The binder covers a patch of strands and adjoining loops on a SiaC family regulatory phosphoprotein domain-containing protein from Bacteroidota. The surface mixes asparagines and exposed backbone, which can form hydrogen bonds, with aliphatic and aromatic side chains.

The target sequence is: MPEKLIIDSTEDTPKVIFDAENKIFQISERSLPENAIGFYESLLNWLTQYSKNPIELTIFDFKLEYFNTASAKQIAKILLILENIGKKKNVVINWYFKKEDADMLSSGTRFSKLINLNFNFAEY

The binder is a nanobody, which starts as: EVQLVESGGGLVQPGGSLRLSCAASGFTMGLNLMSWVRQAPGKGLEWVATILSKGDRKDYVDSVKGRFTISRDNAKKSLYLQMNSLRAEDTAVYYCAKTIYVLTDLQIQYRGQGTLVTVSS

In silico complex, binder last:
Amino acid sequence: MPEKLIIDSTEDTPKVIFDAENKIFQISERSLPENAIGFYESLLNWLTQYSKNPIELTIFDFKLEYFNTASAKQIAKILLILENIGKKKNVVINWYFKKEDADMLSSGTRFSKLINLNFNFAEY
Amino acid sequence: EVQLVESGGGLVQPGGSLRLSCAASGFTMGLNLMSWVRQAPGKGLEWVATILSKGDRKDYVDSVKGRFTISRDNAKKSLYLQMNSLRAEDTAVYYCAKTIYVLTDLQIQYRGQGTLVTVSS
């Protein structure tokens, strides 16, 4: 069980809370990092370690107001790790989208067709 | 507009069976987990069963395990509850609900008007 990973948001990078002890797995706000590979490396490493001994039910929240194409590639990598966890334990993806944001809903829908996990879509 | 319309309730004797149906519209049901909740006379809402969006996992309150089966048909935008071996304590208004996990708790986003199930001799 890796220790919690908490990253405060900046103007261009998201807030991250990965806390397996309290069952909180969240990425929120905006993702426009100049170096998406560099920013997401610690998240991917954390999730890879977590995947070795995951909890029985992982509820993973994506509450992103916006993300760029480079971030989308990293989100896909996150979802692939979660899909592998989903082969042995339960994983549910909460994909949040603002009422007027058809693009965010469409993005989550496309991921749900590519990733074999249970998604839930919530308007906020 | 989100709409959930339950049907199939009625009067049944103890030991009998009923099948509840729920027609969903105004959202893509196949992308969301769904639940049945019930409210017995004079009591609060009780969670009964949940089925995940792909239908590959189902969870039940202990009092109905082995007797009730939740199922879904995403192409028909329908949710079902097959209730067997009914008991008097199953008497309640049954609601179809669109639910989401908030942290580890299920929360109701939308529910229908309900369908009454009465189990009595």

No experiment stands behind the structures or binding outcomes here; all are predictions. Residues are numbered sequentially along each chain, without an antibody scheme.

All three binding loops take part at the start. CDR1 lies against target Asn120 and Phe121, CDR2 gathers around target Asn118, and CDR3 reaches across target Asn94, Tyr96 and Ile59. Each mutant is made from the best design so far, called the parent, and compared with it.

What does K54L do in CDR2? It is expected to enhance affinity, and the mutant becomes the parent. Binder Lys54 rests against target Leu117 and Asn118, with a backbone hydrogen bond to the latter. Leucine keeps all of this and adds contact with target Asn116. A branched, uncharged side chain probably fits this loop more snugly than flexible lysine.

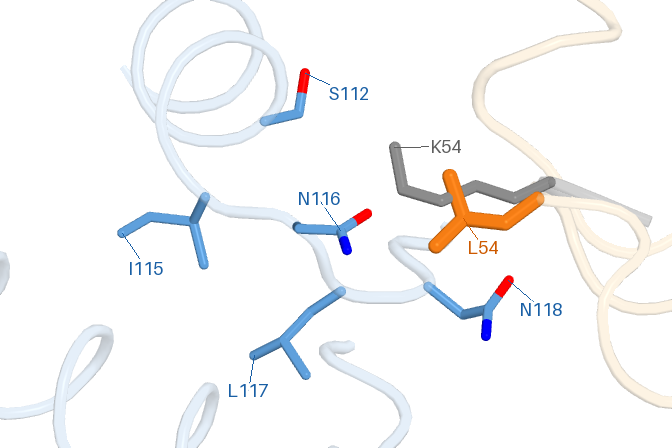
K54L beside target Asn116, Leu117 and Asn118, with the old side chain gray, the new one orange and target residues blue. Each close-up shows one of several predicted models, with close polar atoms joined by dashes; the discussion ignores those that don't recur across predictions.

How does G55Y fare next door? It is computed to be strongly unfavorable. Binder Gly55 only grazes target Asn118, and the mutant has no reliable placement on the target. Tyrosine may be too bulky, or the CDR2 turn may need a backbone shape that glycine adopts easily.

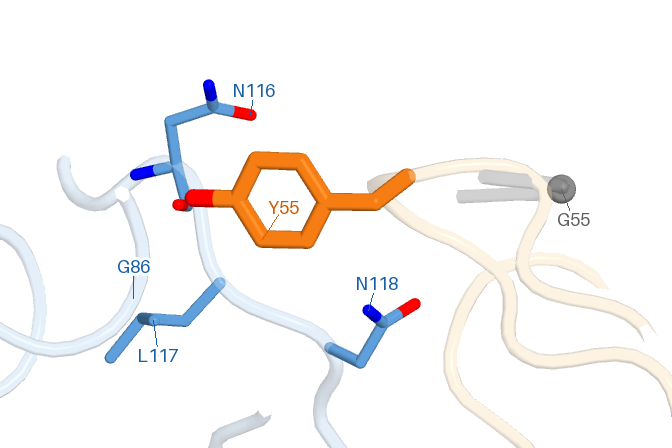
G55Y overlaid on the parent's pose, near target Gly86, Asn116 and Asn118.

What if CDR2 takes L54S? This is expected to reduce affinity sharply. The packing of binder Leu54 along target Asn116 to Asn118 gives way to an uncertain binding mode. Serine could still offer the backbone hydrogen bond, so the likely deficit is the hydrocarbon surface that both leucine and lysine provide.

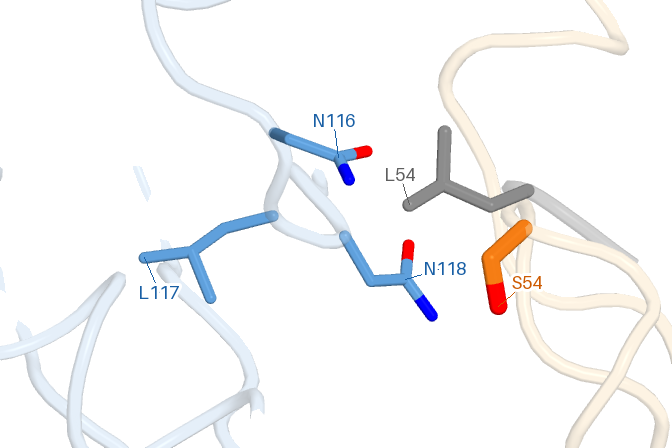
L54S with target Asn116, Leu117 and Asn118.

What comes of changing CDR2 and CDR3 together with S53Y+L54Y+I100Y+Y101K? The set is predicted to be very harmful. In the parent, Ser53 hydrogen-bonds to target Asn118 and the Phe119 backbone, while binder Ile100 and Tyr101 cover the strands. No dependable pose emerges for the mutant. Crowding at position 53 or charge against the target's nonpolar Leu57 and Ile59 could be responsible, but neither is tested alone.

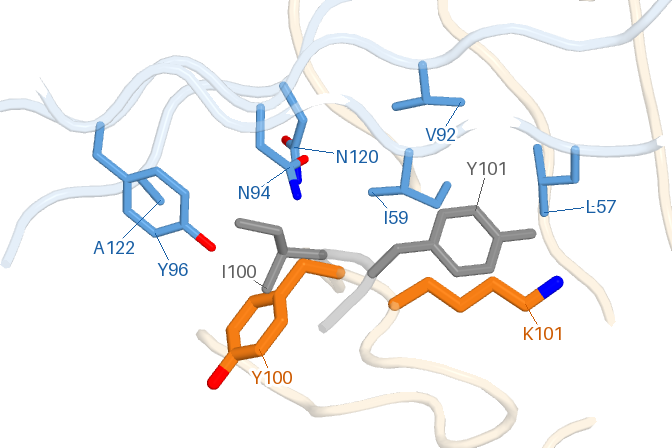
I100Y and Y101K on the parent's pose, with target Leu57, Ile59, Asn94 and Tyr96.

How about L31V+R57T+I100L+Y101T, spread over all three loops? It is computed to be highly unfavorable, and its position on the target is unresolved. Binder Leu31, Arg57 and Tyr101 normally lean on target Phe121, Asn90 and Ile59, respectively. Their shorter replacements may fail to reach, while leucine changes the shape presented to target Tyr96. The blame cannot be divided.

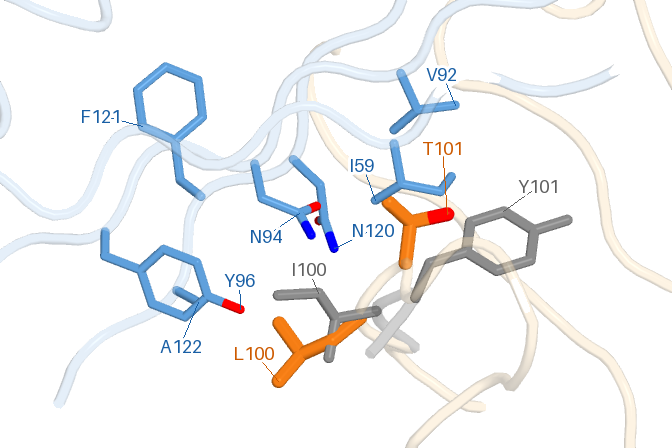
I100L and Y101T on the parent's pose, with target Ile59, Val92, Tyr96 and Asn120.

Does Q109E in CDR3 make a difference? It is predicted to be harmless but brings no gain, so the parent stays. Glutamine and glutamate both merely brush target Asn120, Ala122 and Glu123, which may be why the added charge matters little. Elsewhere, target Asn120 gains a hydrogen bond with the backbone of binder Leu33 and loses that with binder Thr99.

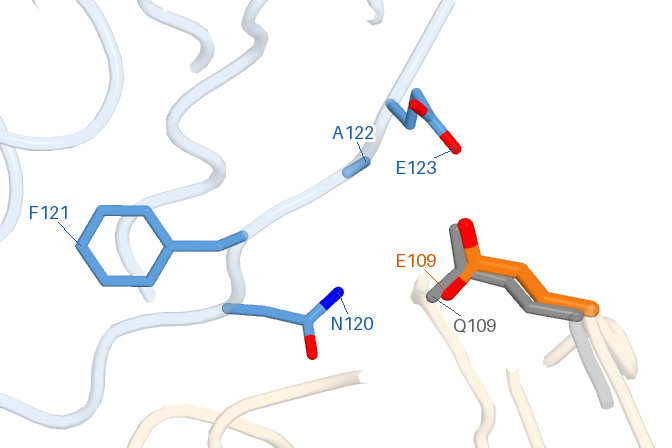
Q109E near target Asn120, Phe121, Ala122 and Glu123.

Where does L54Y+D56I+R57K+T99A, mostly in CDR2, lead? It is expected to reduce affinity greatly, and no convincing complex results. Isoleucine cannot reproduce the side-chain hydrogen bond from binder Asp56 to target Asn118. That is a plausible cause, although the other substitutions also alter residues that meet target Leu117, Asn90 and Asn120.

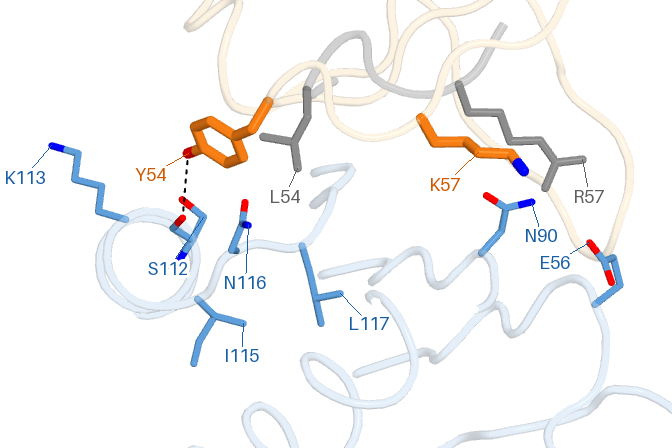
L54Y and R57K with target Glu56, Asn90, Asn116 and Leu117.

What happens with Y101S alone in CDR3? The substitution is predicted to be very harmful. Binder Tyr101 lies across target Leu57, Ile59 and Val92, and its backbone hydrogen-bonds to target Asn94. With serine the nanobody cannot be placed with confidence, suggesting that the ring's coverage of this hydrophobic patch helps anchor CDR3.

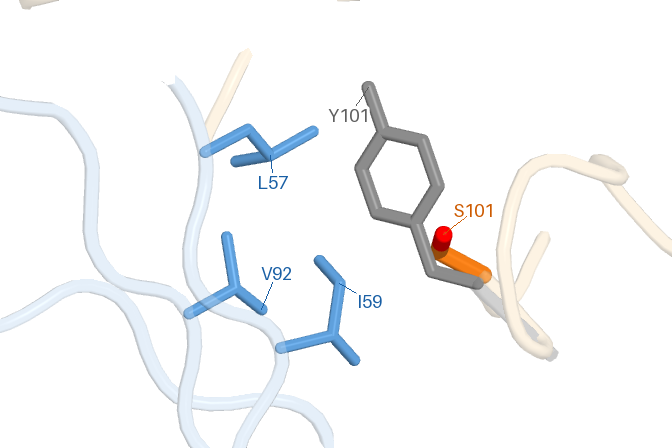
Y101S on the parent's pose, facing target Leu57, Ile59 and Val92.

And L33M, in CDR1? It is expected to enhance affinity greatly, and it joins K54L in the parent. Like leucine, binder Met33 sits against target Asn120, but it adds a backbone hydrogen bond there as binder Thr99 loses its own. Unbranched methionine may let the loop settle better. The same exchange of bonds brings no benefit with Q109E, however, so the contacts do not explain the size of the gain.

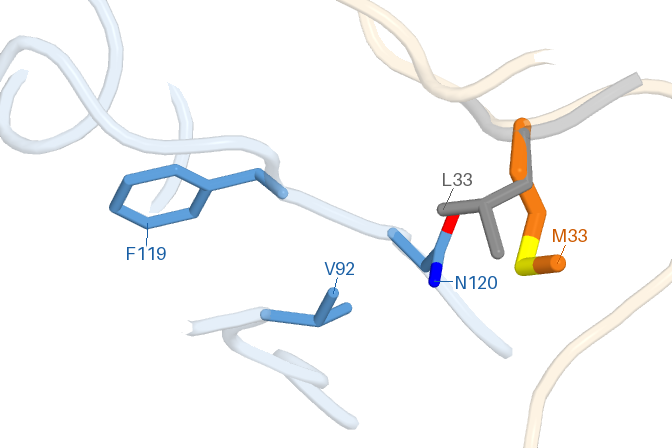
L33M beside target Val92, Phe119 and Asn120.

How does this parent respond to S53Y+T99H+I100N+Y101V in CDR2 and CDR3? The combination is computed to be strongly unfavorable, with no settled binding mode. It replaces the small hydrogen-bonding serine beside target Asn118, puts a polar residue where isoleucine meets target Tyr96, and removes the ring over target Ile59. Any of these could contribute.

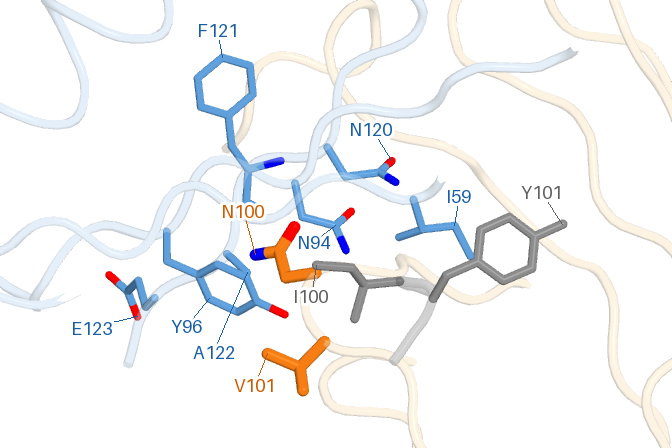
Y101V and I100N on the parent's pose, with target Ile59, Asn94, Tyr96 and Asn120.

What is the effect of M33R+L54F+G55D+D56N in CDR1 and CDR2? It is predicted to be severely harmful, and the new contacts cannot be trusted. A charged residue replaces the methionine against target Asn120, while the turn around target Asn118 is rebuilt. Losing binder Gly55 is one suspect, given G55Y, but its effect is not isolated here.

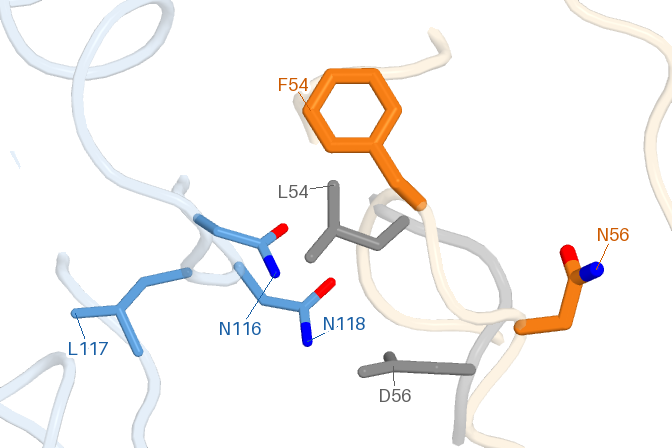
L54F and D56N on the parent's pose, beside target Asn116, Leu117 and Asn118.

What about M33L+L52Y+D56N+Q109E, which involves every loop? It is computed to be about neutral and is not carried forward. Binder Leu52 touches target Asn118, whereas tyrosine also reaches target Val92 and hydrogen-bonds to target Asn90. Binder Asn56 keeps the bond to target Asn118, and binder Leu33 keeps the backbone bond to target Asn120. The tyrosine may offset the loss of methionine, though this mutant cannot establish that.

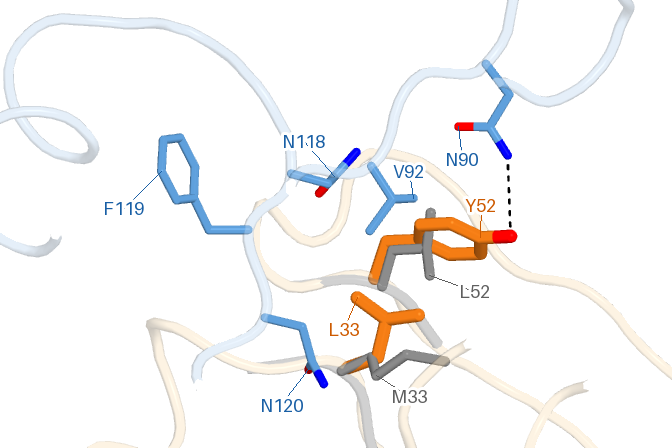
L52Y and M33L with target Asn90, Val92, Asn118 and Asn120.

What does D56L do by itself in CDR2? It is expected to reduce affinity markedly. Binder Asp56 hydrogen-bonds to target Asn118, which a leucine side chain cannot do, and the mutant finds no reliable pose. Since asparagine preserves that bond, the position seems to need a polar partner more than a negative charge.

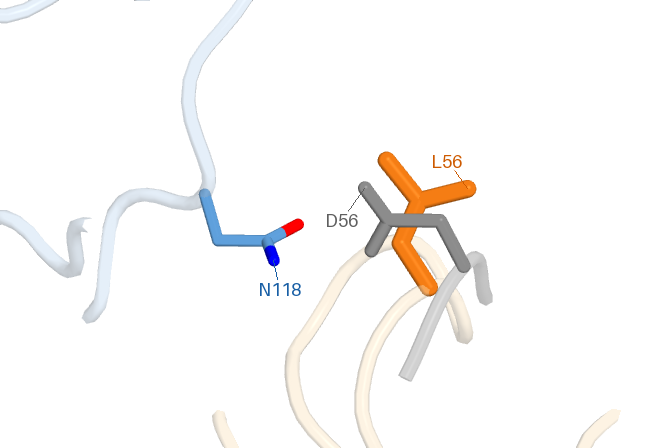
D56L next to target Asn118.

How does L31I+L52A+D56N+I100V play out across the three loops? It is computed to be very unfavorable, leaving the complex ill defined. Alanine and valine trim side chains that rest on target Asn118 and Tyr96, respectively, and isoleucine shifts the branching beside target Thr109 and Phe121. Modest losses of fit may add up even when the chemistry stays similar.

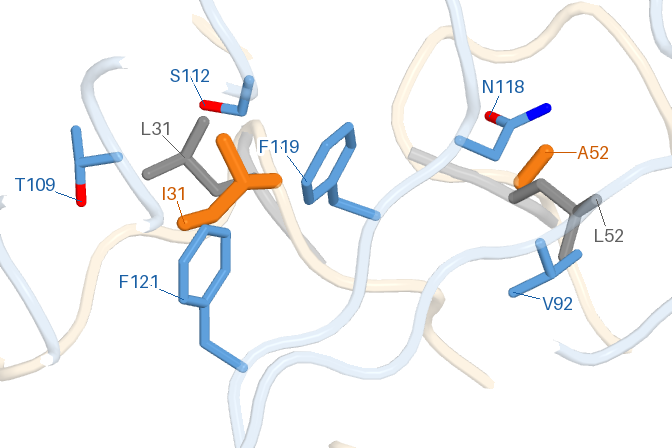
L31I and L52A on the parent's pose, with target Val92, Thr109, Asn118 and Phe121.

What follows from N32F+R57T+K98W+I100N, again in all three loops? The mutant is predicted to be very harmful to binding and has no credible placement. Binder Asn32 and Lys98 both hydrogen-bond to the backbone of target Phe121, and bulky aromatics are unlikely to preserve that arrangement. Altered packing against target Asn90 and Tyr96 may also matter.

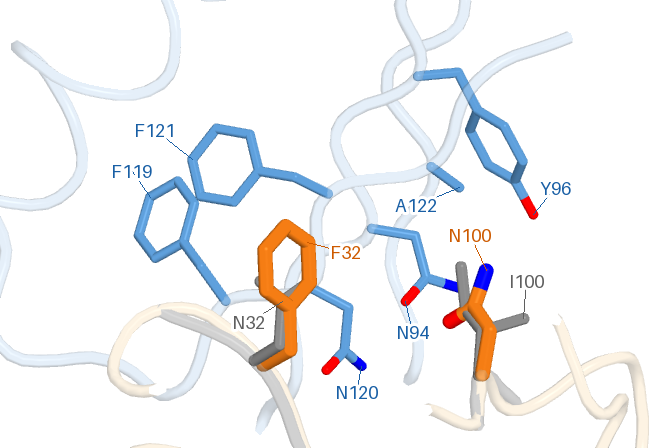
I100N and N32F on the parent's pose, with target Asn94, Tyr96, Asn120 and Phe121.

How does T28I+M29F+D56N+L103G fare? It is expected to enhance affinity and becomes the parent. In CDR1, Ile28 lightly touches target Leu105 and Thr109, where threonine has no steady contact, and position 29 has none before or after. In CDR2, Asn56 retains the bond to target Asn118. In CDR3, Gly103 gives up leucine's contact with target Ile24 and only skims target Ile59. Meanwhile, binder Leu31, Leu52 and Tyr101 gain packing against target Ser112, Val92 and Leu57, respectively. The loops may be seating better, but no single substitution can take the credit.

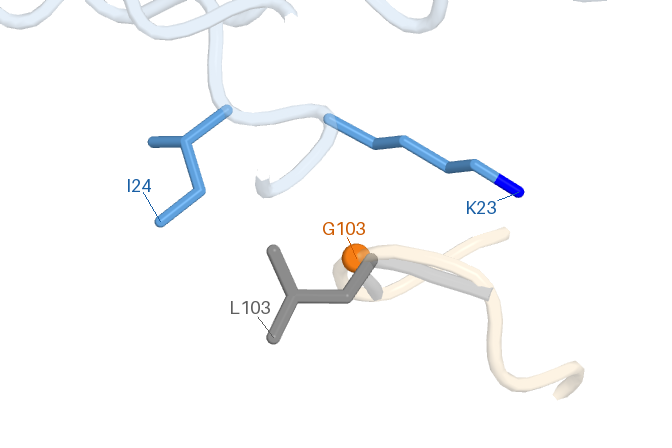
L103G near target Lys23 and Ile24.

The best design overall carries T28I+M29F+L33M+K54L+D56N+L103G. Together these are expected to enhance affinity greatly over the start, and the interface is modelled with confidence.

Its sequence is: EVQLVESGGGLVQPGGSLRLSCAASGFIFGLNMMSWVRQAPGKGLEWVATILSLGNRKDYVDSVKGRFTISRDNAKKSLYLQMNSLRAEDTAVYYCAKTIYVGTDLQIQYRGQGTLVTVSS

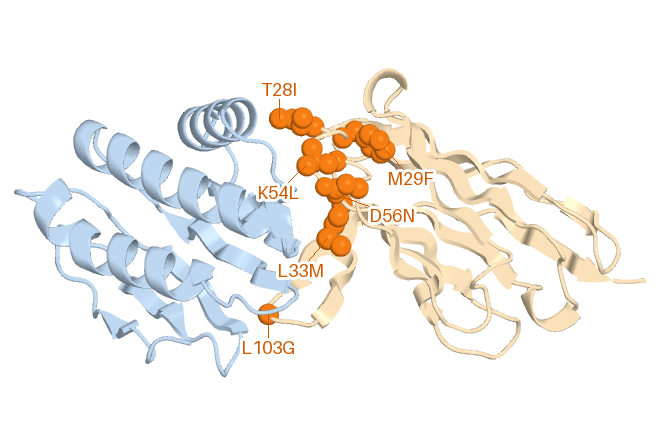
The final complex, with the target pale blue, the binder pale orange and side chains that differ from the start as orange spheres.

The predictions favor a binder that hydrogen-bonds along target Asn118 to Phe121 and surrounds those bonds with nonpolar packing. On the binder, the polar work falls to Asn32, a small Ser53, aspartate or asparagine at 56, and Lys98. For packing, they favor methionine at 33, leucine at 54 and a tyrosine ring at 101 over target Leu57, Ile59 and Val92. Hydrophobic binder residues Leu31, Leu52 and Ile100 complete the core, although these are changed only in combinations.

The predictions argue against bulk at binder Gly55, shrinking position 54 or 101 to serine, and a hydrophobic residue at 56. Replacing several central contacts at once is usually computed to be unfavorable, while peripheral binder positions 28, 29, 103 and 109 appear to leave more room for change.